Engineer: The target is a LysR family transcriptional regulator from Gammaproteobacteria, possibly a single domain of it.

Target sequence: MDIHTLSVFIEVARSGSFSRAAENLYLTQPAVSKRIAALESELSAPLFNRIGRNISLTEAGEILLPKALQMIADADEMQRAVTVSQTISAASC

Starting binder sequence: MSKKEAKKFKKEIMNSFFDIGINMMYTIGMSGKEAADILEEQLNKLKKMSDEEMIKAILDFFENILPEEVAKEAIKDFLEDLEKIRKKFLQ

Predicted structure:
């Protein structure tokens, strides 16, 4: 499970479509679907209800979404913290 | 219809095909990877077709790949999407 795959999951949940998520992420539709399938396999649970052309979150997907959003926020904070440290170090030189 | 609208029309049809196809293949127990690979191969063929050839190929794909009852649902959903797409672009 990685941040890029969680970002794909969030976009599919937000847009309600693998095709629209692919457009928004500048990925192919199969690439989006394969990343979601890998995530579902890793978690051993389906994350989307897939009836006809409509998708919605399963119970597992509803649990994951806020946690995925928090993980991305934490990753961004960690990157900013490191970037600030590097900027301060460079200015001291 | 402009070249840009014609490309968007074709893209909308292929998006409907993919979204329906991936869900129906999950319904029959196909792994996500297998389903994505099969649909990717078909998308590559569809890109090279005229609109009329593409629509026929999609219908044939659903009939040939899916069990009869699942194929009927996929075709119903696709024709509903196609009707909406045609109203958007062609009337």
């Amino acid at each position: 499970m990685d941040i890029h795959t969680l970002s794909v999951f969030i976009e599919v949940a937000r847009s309600g479509s693998f095709s629209r998520a692919a457009e928004n992420l500048y990925l192919t539709q199969p690439a989006v679907s394969k990343r979601i399938a890998a995530l579902e396999s890793e978690l051993s649970a389906p994350l989307f209800n897939r009836i006809g052309r409509n998708i919605s979150l399963t119970e597992a997907g509803e649990i994951l979404l806020p946690k995925a959003l928090q993980m991305i926020a934490d990753a961004d904070e960690m990157q900013r913290a490191v970037t600030v440290s590097q900027t301060i170090s460079a200015a001291s030189c | 219809m402009s070249k840009k609208e014609a490309k968007k029309f074709k893209k909308e049809i292929m998006n409907s095909f993919f979204d329906i196809g991936i869900n129906m293949m999950y319904t029959i127990g196909m792994s996500g990877k297998e389903a994505a690979d099969i649909l990717e191969e078909q998308l590559n063929k569809l890109k090279k077709m005229s609109d009329e050839e593409m629509i026929k190929a999609i219908l044939d794909f659903f009939e040939n790949i899916l069990p009869e009852e699942v194929a009927k649902e996929a075709i119903k959903d696709f024709l509903e999407d196609l009707e909406k797409i045609r109203k958007k672009f062609l009337q």

Analyst: All structures and binding effects here are model predictions, so experiments might show something different.

Engineer: If we swap in F18→Y, does the binder hold the target any differently?

Analyst: Yes, it is predicted to hold on better, and becomes the current lead. The starting design has no reliable pose. With tyrosine, this site in the binder's first helix rests against target Q29, P30 and S33, hydrogen-bonding to S33 and the Q29 backbone. The added hydroxyl probably fixes the ring in place.

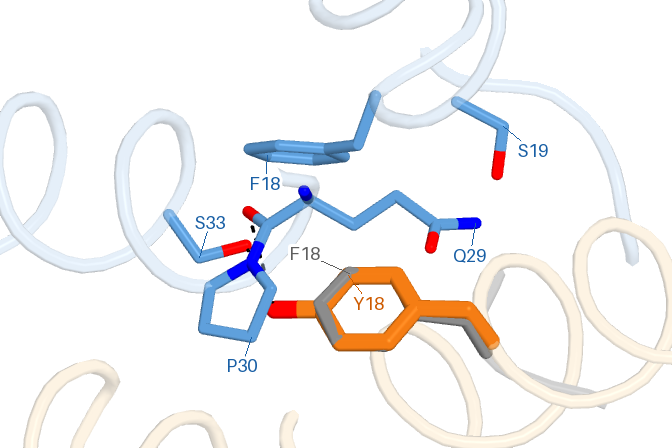
F18→Y near target Q29, P30 and S33, with the old side chain gray, the new one orange and target residues blue. Only one of the repeated predictions is pictured each time, with dashes for its possible hydrogen bonds; the text follows the consensus of the predictions, so the two can differ.

Engineer: Does D19→Q weaken or strengthen the association?

Analyst: It weakens it greatly in the prediction, leaving no dependable pose. Binder D19, also in the first helix, hydrogen-bonds to target S17 and S19, including the S19 backbone. A short carboxylate suits those donors; glutamine is longer and neutral, and presumably cannot reproduce the fit.

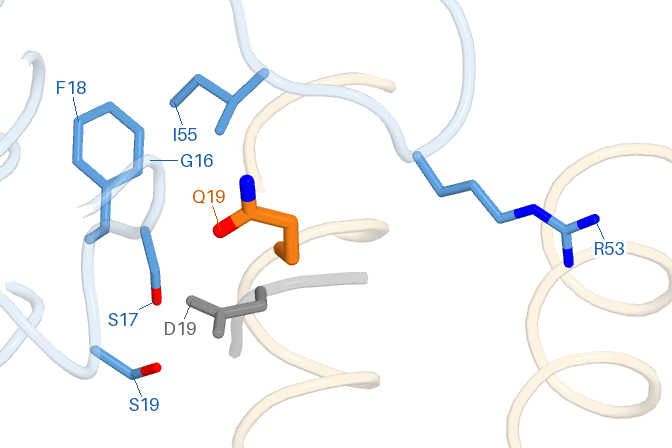
D19→Q near target S17, F18 and S19.

Engineer: How would a binder carrying Y18→L + D77→N fare?

Analyst: Likely far worse than the current lead, with no settled pose. Leucine cannot make tyrosine's hydrogen bonds, while asparagine removes a negative charge from the binder's fourth helix, beside target R53. Either could contribute.

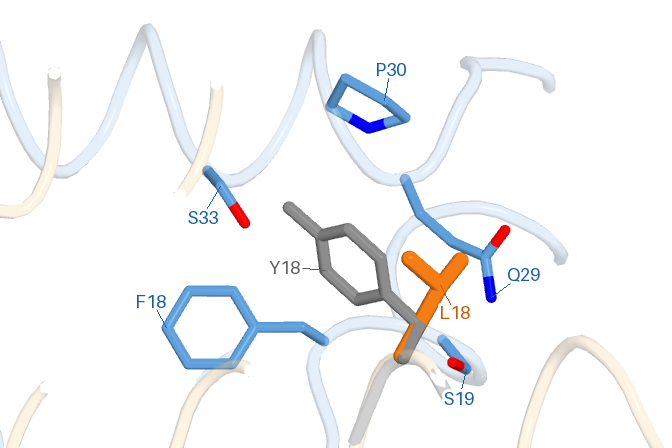
Y18→L laid onto the earlier pose, near target Q29, P30 and S33.

Engineer: How does D19→S + E40→Y affect the favourability of binding?

Analyst: Predicted favourability drops sharply, and the placement becomes uncertain. Serine lacks the charge and reach aspartate offers the target's serines. Binder E40, in the second helix, lies against target P30 and forms a salt bridge with K34, which tyrosine cannot replace.

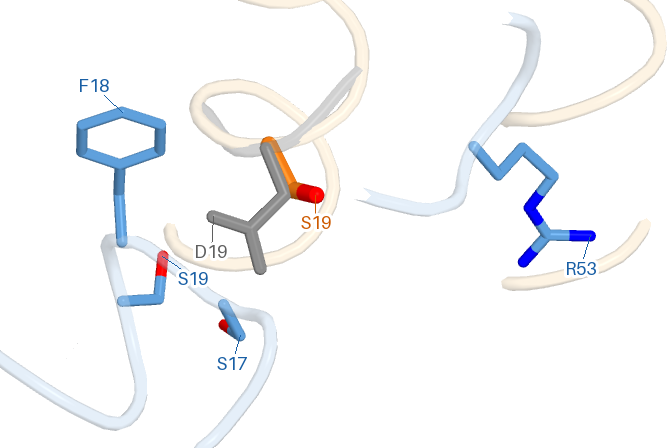
D19→S laid onto the earlier pose, near target S17 and S19.

Engineer: Would the binder bind better or worse after M14→K + Y18→F?

Analyst: Worse, by prediction, and no clear pose emerges. Binder M14 only grazes target Q29, so I suspect the loss of the hydroxyl that bonds to Q29 and S33, though the new lysine may also matter.

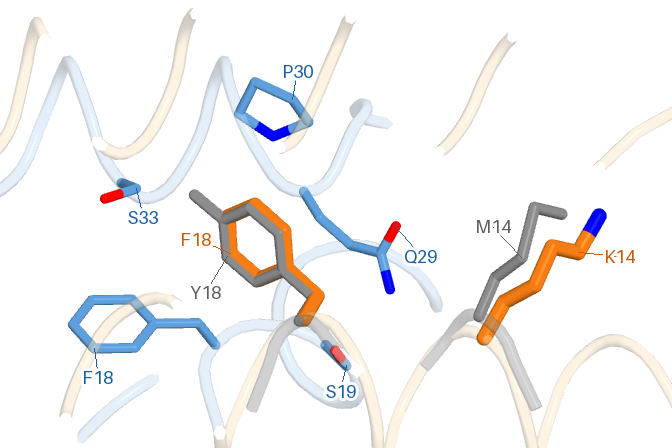
M14→K + Y18→F near target Q29, P30 and S33.

Engineer: Does A36→D + E40→L change the binder's hold?

Analyst: Yes, it is expected to lose much of its hold, with no trustworthy pose. Binder A36 sits against target K34. Aspartate might complement that lysine but could crowd it, and leucine gives up E40's salt bridge to the same residue.

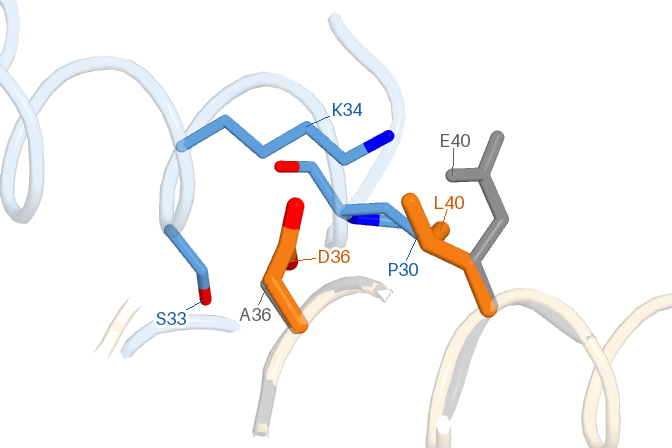
A36→D + E40→L laid onto the earlier pose, near target P30 and K34.

Engineer: Does G32→I + E63→K strengthen or weaken the association?

Analyst: It strengthens the modelled association, and this mutant becomes the current lead. Binder G32 hardly reaches target A37, whereas isoleucine nestles against S33, A37 and R50, plausibly filling empty space. Position 63, in the third helix, makes no lasting contact either way, though it could act indirectly. The gain comes despite binder E40 losing its salt bridge to target K34.

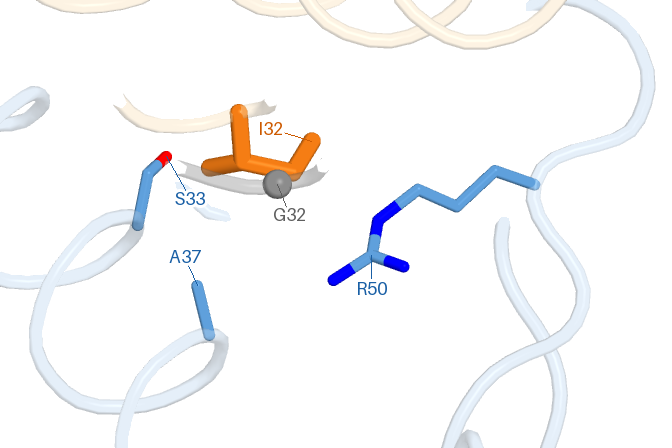
G32→I near target S33, A37 and R50.

Engineer: How would Y18→F + I32→G + K48→E compare with the current lead?

Analyst: Likely much worse. Phenylalanine keeps ring contacts, with target F18, Q29, P30 and S33, but loses the hydrogen bonds. Glycine gives up isoleucine's packing, and binder position 48 stays off the interface. E40's salt bridge to target K34 returns, apparently without compensating.

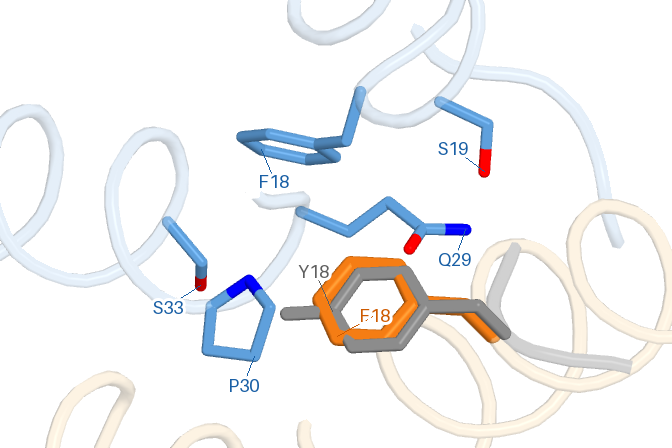
Y18→F near target F18, Q29, P30 and S33.

Engineer: What does M14→L + Y18→F do to favourability?

Analyst: The computed favourability falls steeply, and the pose is no longer credible. Leucine is a conservative replacement for a methionine that scarcely meets target Q29, so the missing tyrosine hydroxyl is again the likelier cause.

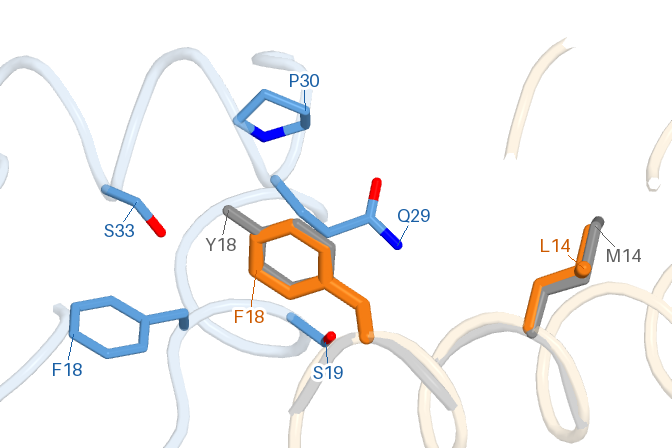
M14→L + Y18→F near target Q29, P30 and S33.

Engineer: Does the binder bind better or worse with D19→E + N23→L?

Analyst: Far worse, the predictions suggest, with no firm placement. Glutamate keeps the charge but may overshoot target S17 and S19. Binder N23 touches target R50 and hydrogen-bonds to the G52 backbone, and leucine has no polar side-chain group to offer that loop. I cannot separate the effects.

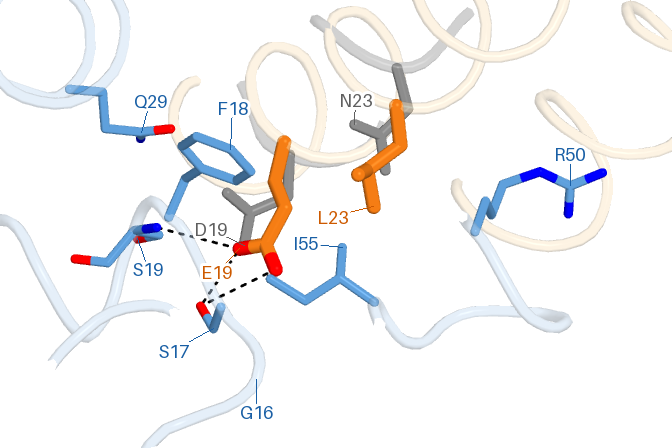
D19→E + N23→L near target S17, S19 and R50.

Engineer: If we introduce K11→R + Y18→F, does the hold change?

Analyst: Yes, the predicted hold is much weaker and the pose unresolved. Binder K11 lies against target E23, and arginine preserves the positive charge suited to it. The feature shared with earlier setbacks is the loss of Y18's hydrogen bonds.

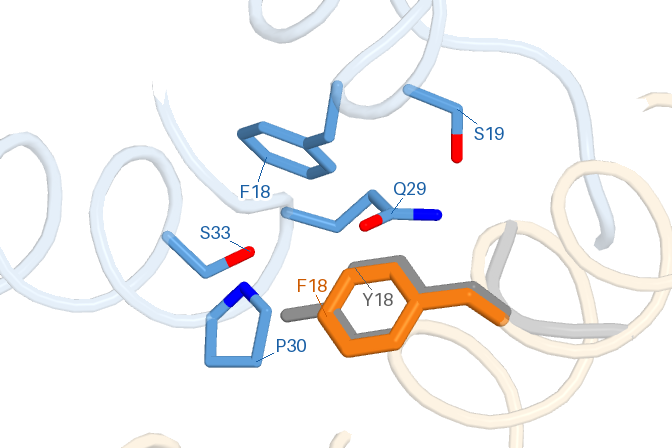
Y18→F near target Q29, P30 and S33.

Engineer: Does E40→R + D77→E weaken or strengthen the association?

Analyst: It is predicted to weaken it. Arginine still touches target P30, but puts positive charge near K34, which may be the cost. Binder E77 keeps its backbone hydrogen bond to target R53, and adds a bond to that residue's backbone and contact with G52. Binder I20 and N23 also gain packing on this loop, so added contacts do not guarantee improvement.

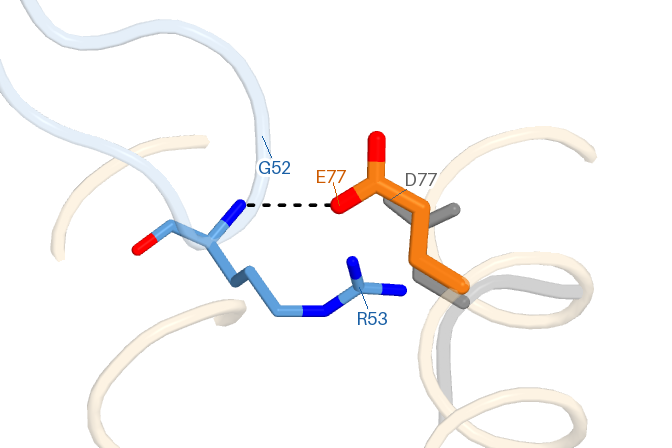
D77→E near target G52 and R53.

Engineer: How would the binder fare with I22→V?

Analyst: Likely worse than the current lead. Both side chains touch target F18, but valine is a carbon smaller and probably covers the ring less well. Binder N23 also loses its packing against target R50.

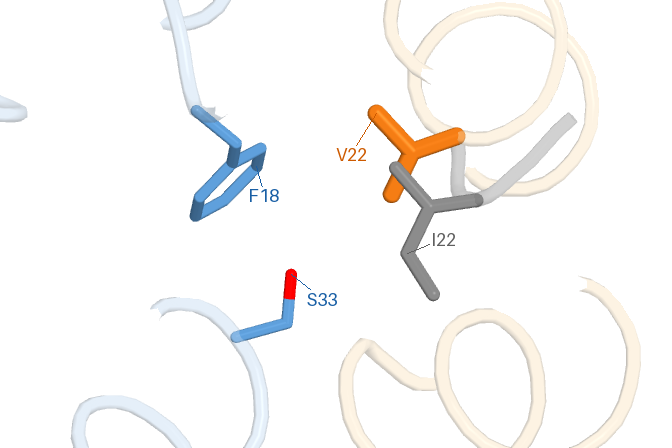
I22→V near target F18 and S33.

Engineer: How is favourability affected by N15→Q + E80→L?

Analyst: It goes down in the model. Binder Q15 keeps asparagine's hydrogen bonds to target S19 and E23 but loses the one to Q29, and binder K11 slips off E23. Leucine, in the fourth helix, trades E80's salt bridge with target R53 for a glancing touch. Both substitutions remove polar interactions, so either may be responsible.

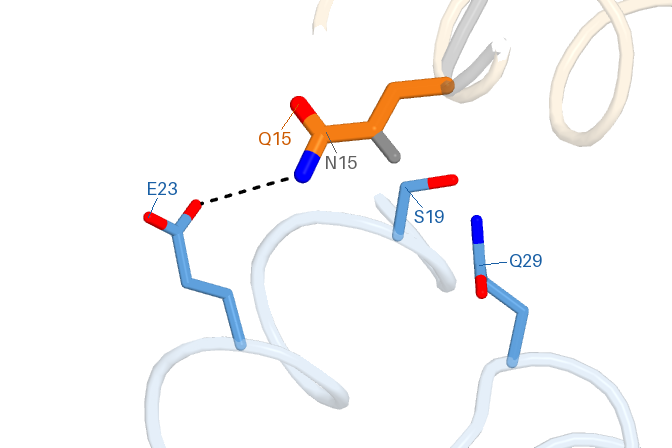
N15→Q near target S19, E23 and Q29.

Engineer: Would the binder bind better or worse after D19→N + D37→N?

Analyst: Much worse, as modelled, with no convincing pose. Both substitutions preserve size but remove charge. At binder position 19, an oxygen that can accept bonds from the target's serines becomes a donor group; at 37, the salt bridge with target K34 is no longer possible.

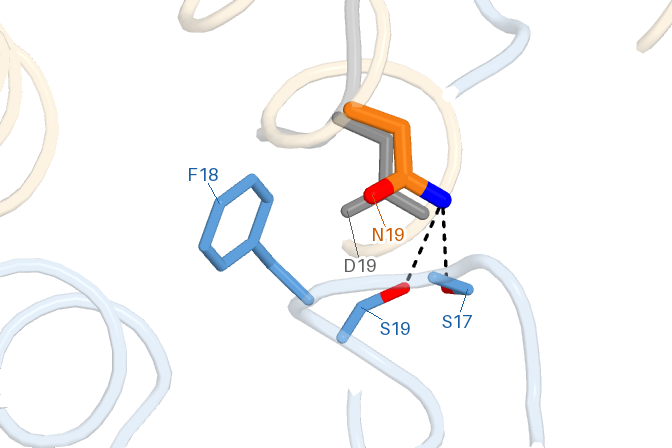
D19→N near target S17, F18 and S19.

Engineer: With Y26→V + I65→N + D77→L, does the binder hold on differently?

Analyst: Yes, it is expected to hold better, making this the current lead. Binder V26 retains contact with target R50, and position 65 has no persistent target contact. L77 lies against target G52 and R53, keeping the backbone hydrogen bond to R53, which needs no acidic side chain. Binder I20 now meets R53, and N23 bonds to the target's N54 backbone. A snugger fit along this loop may explain the gain, but no substitution can be credited alone.

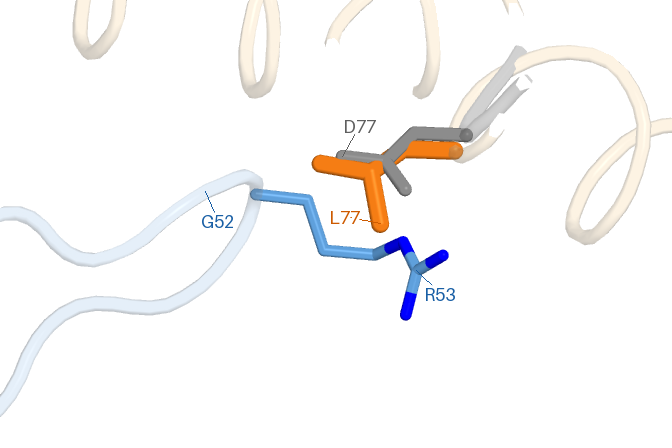
D77→L near target G52 and R53.

Engineer: Does M24→L + I38→K strengthen or weaken the association?

Analyst: It strengthens it in the prediction, and this mutant takes over as the current lead. Binder position 24 only brushes target G52 before and after, and 38 makes no sustained contact. Binder N23 gains a hydrogen bond to target R50, but the substituted residues' own contacts do not explain the result.

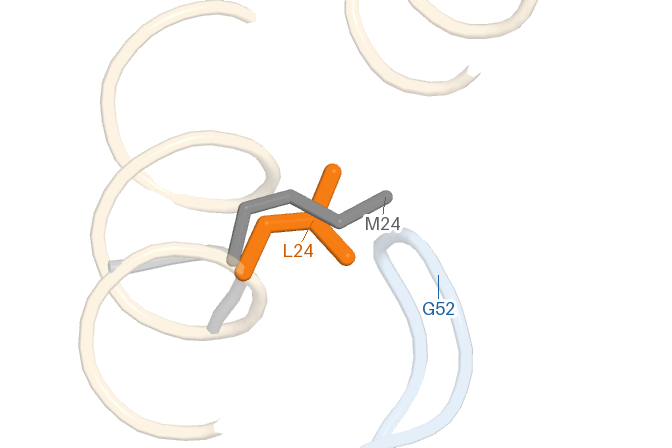
M24→L near target G52.

Engineer: Were the binder to carry E40→I, how would it fare?

Analyst: Likely far worse than the current lead. Isoleucine still touches target P30, but binder Y18 loses its contact with P30 and its bond to the Q29 backbone, and K11 leaves target E23. Binder D19 and I32 pick up new contacts, suggesting a shifted fit. E40 has no salt bridge in the current lead, so it may matter more for positioning the binder.

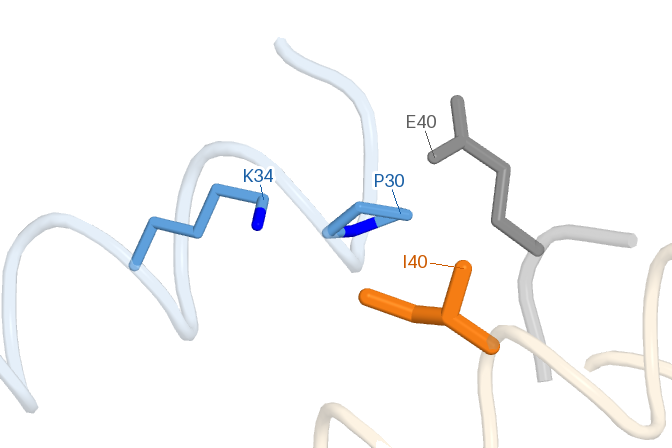
E40→I near target P30 and K34.

Engineer: What happens to favourability with Y18→L + D19→S + I22→S?

Analyst: It is predicted to fall greatly, with no reliable pose. The binder's first helix loses the tyrosine that bonds to target Q29 and S33, the carboxylate facing S17 and S19, and the hydrophobic side chain against target F18.

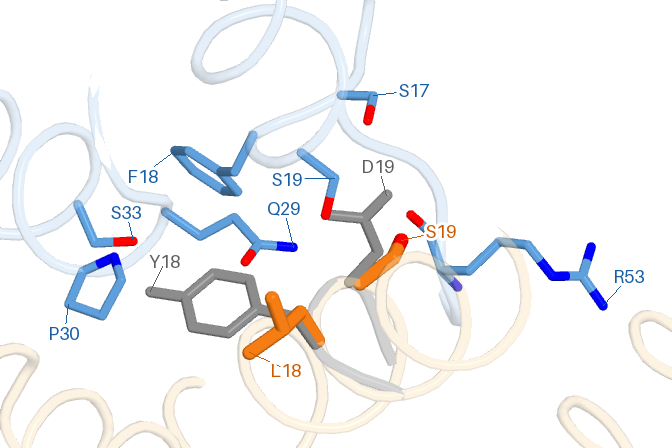
Y18→L + D19→S laid onto the earlier pose, near target S17, S19, Q29 and S33.

Engineer: Which design is best overall?

Analyst: The one carrying F18→Y + M24→L + Y26→V + G32→I + I38→K + E63→K + I65→N + D77→L. It is predicted to bind far better than the start, with a confidently modelled interface.

Its sequence: MSKKEAKKFKKEIMNSFYDIGINLMVTIGMSIKEAADKLEEQLNKLKKMSDEEMIKAILDFFKNNLPEEVAKEAIKLFLEDLEKIRKKFLQ

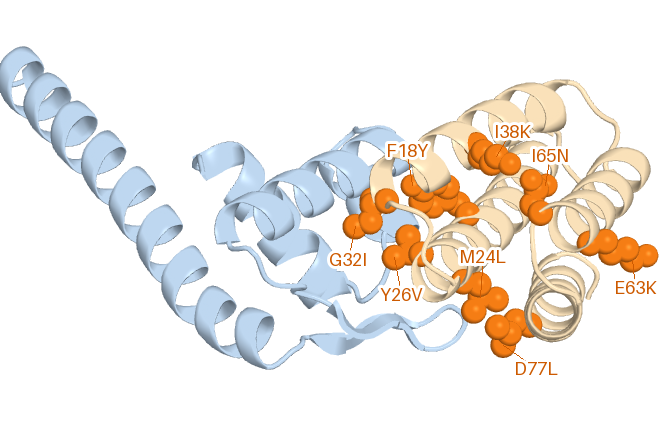
The final complex, with the target pale blue, the binder pale orange and side chains that differ from the start as orange spheres.

Engineer: What does this target want from a binder?

Analyst: The predictions favor a first helix with precisely placed polar groups: Y18 for target Q29 and S33, D19 for S17 and S19, N15 for E23 and Q29, and N23 for R50 and the following loop's backbone. Hydrophobic packing supports these, with binder I22 on target F18, I32 on S33 and A37, and L77 on G52 and R53. Complementary charges complete the interface: binder K11 pairs with target E23, D37 with K34, and E80 and D81 with R53, although binder K84 brings a like charge close to R53.

They argue against removing Y18's hydroxyl, giving up D19's short carboxylate, shrinking I22, or replacing E40 beside target P30. Single substitutions support these four cautions; the preferences elsewhere rest on combined substitutions or modelled contacts and are less certain.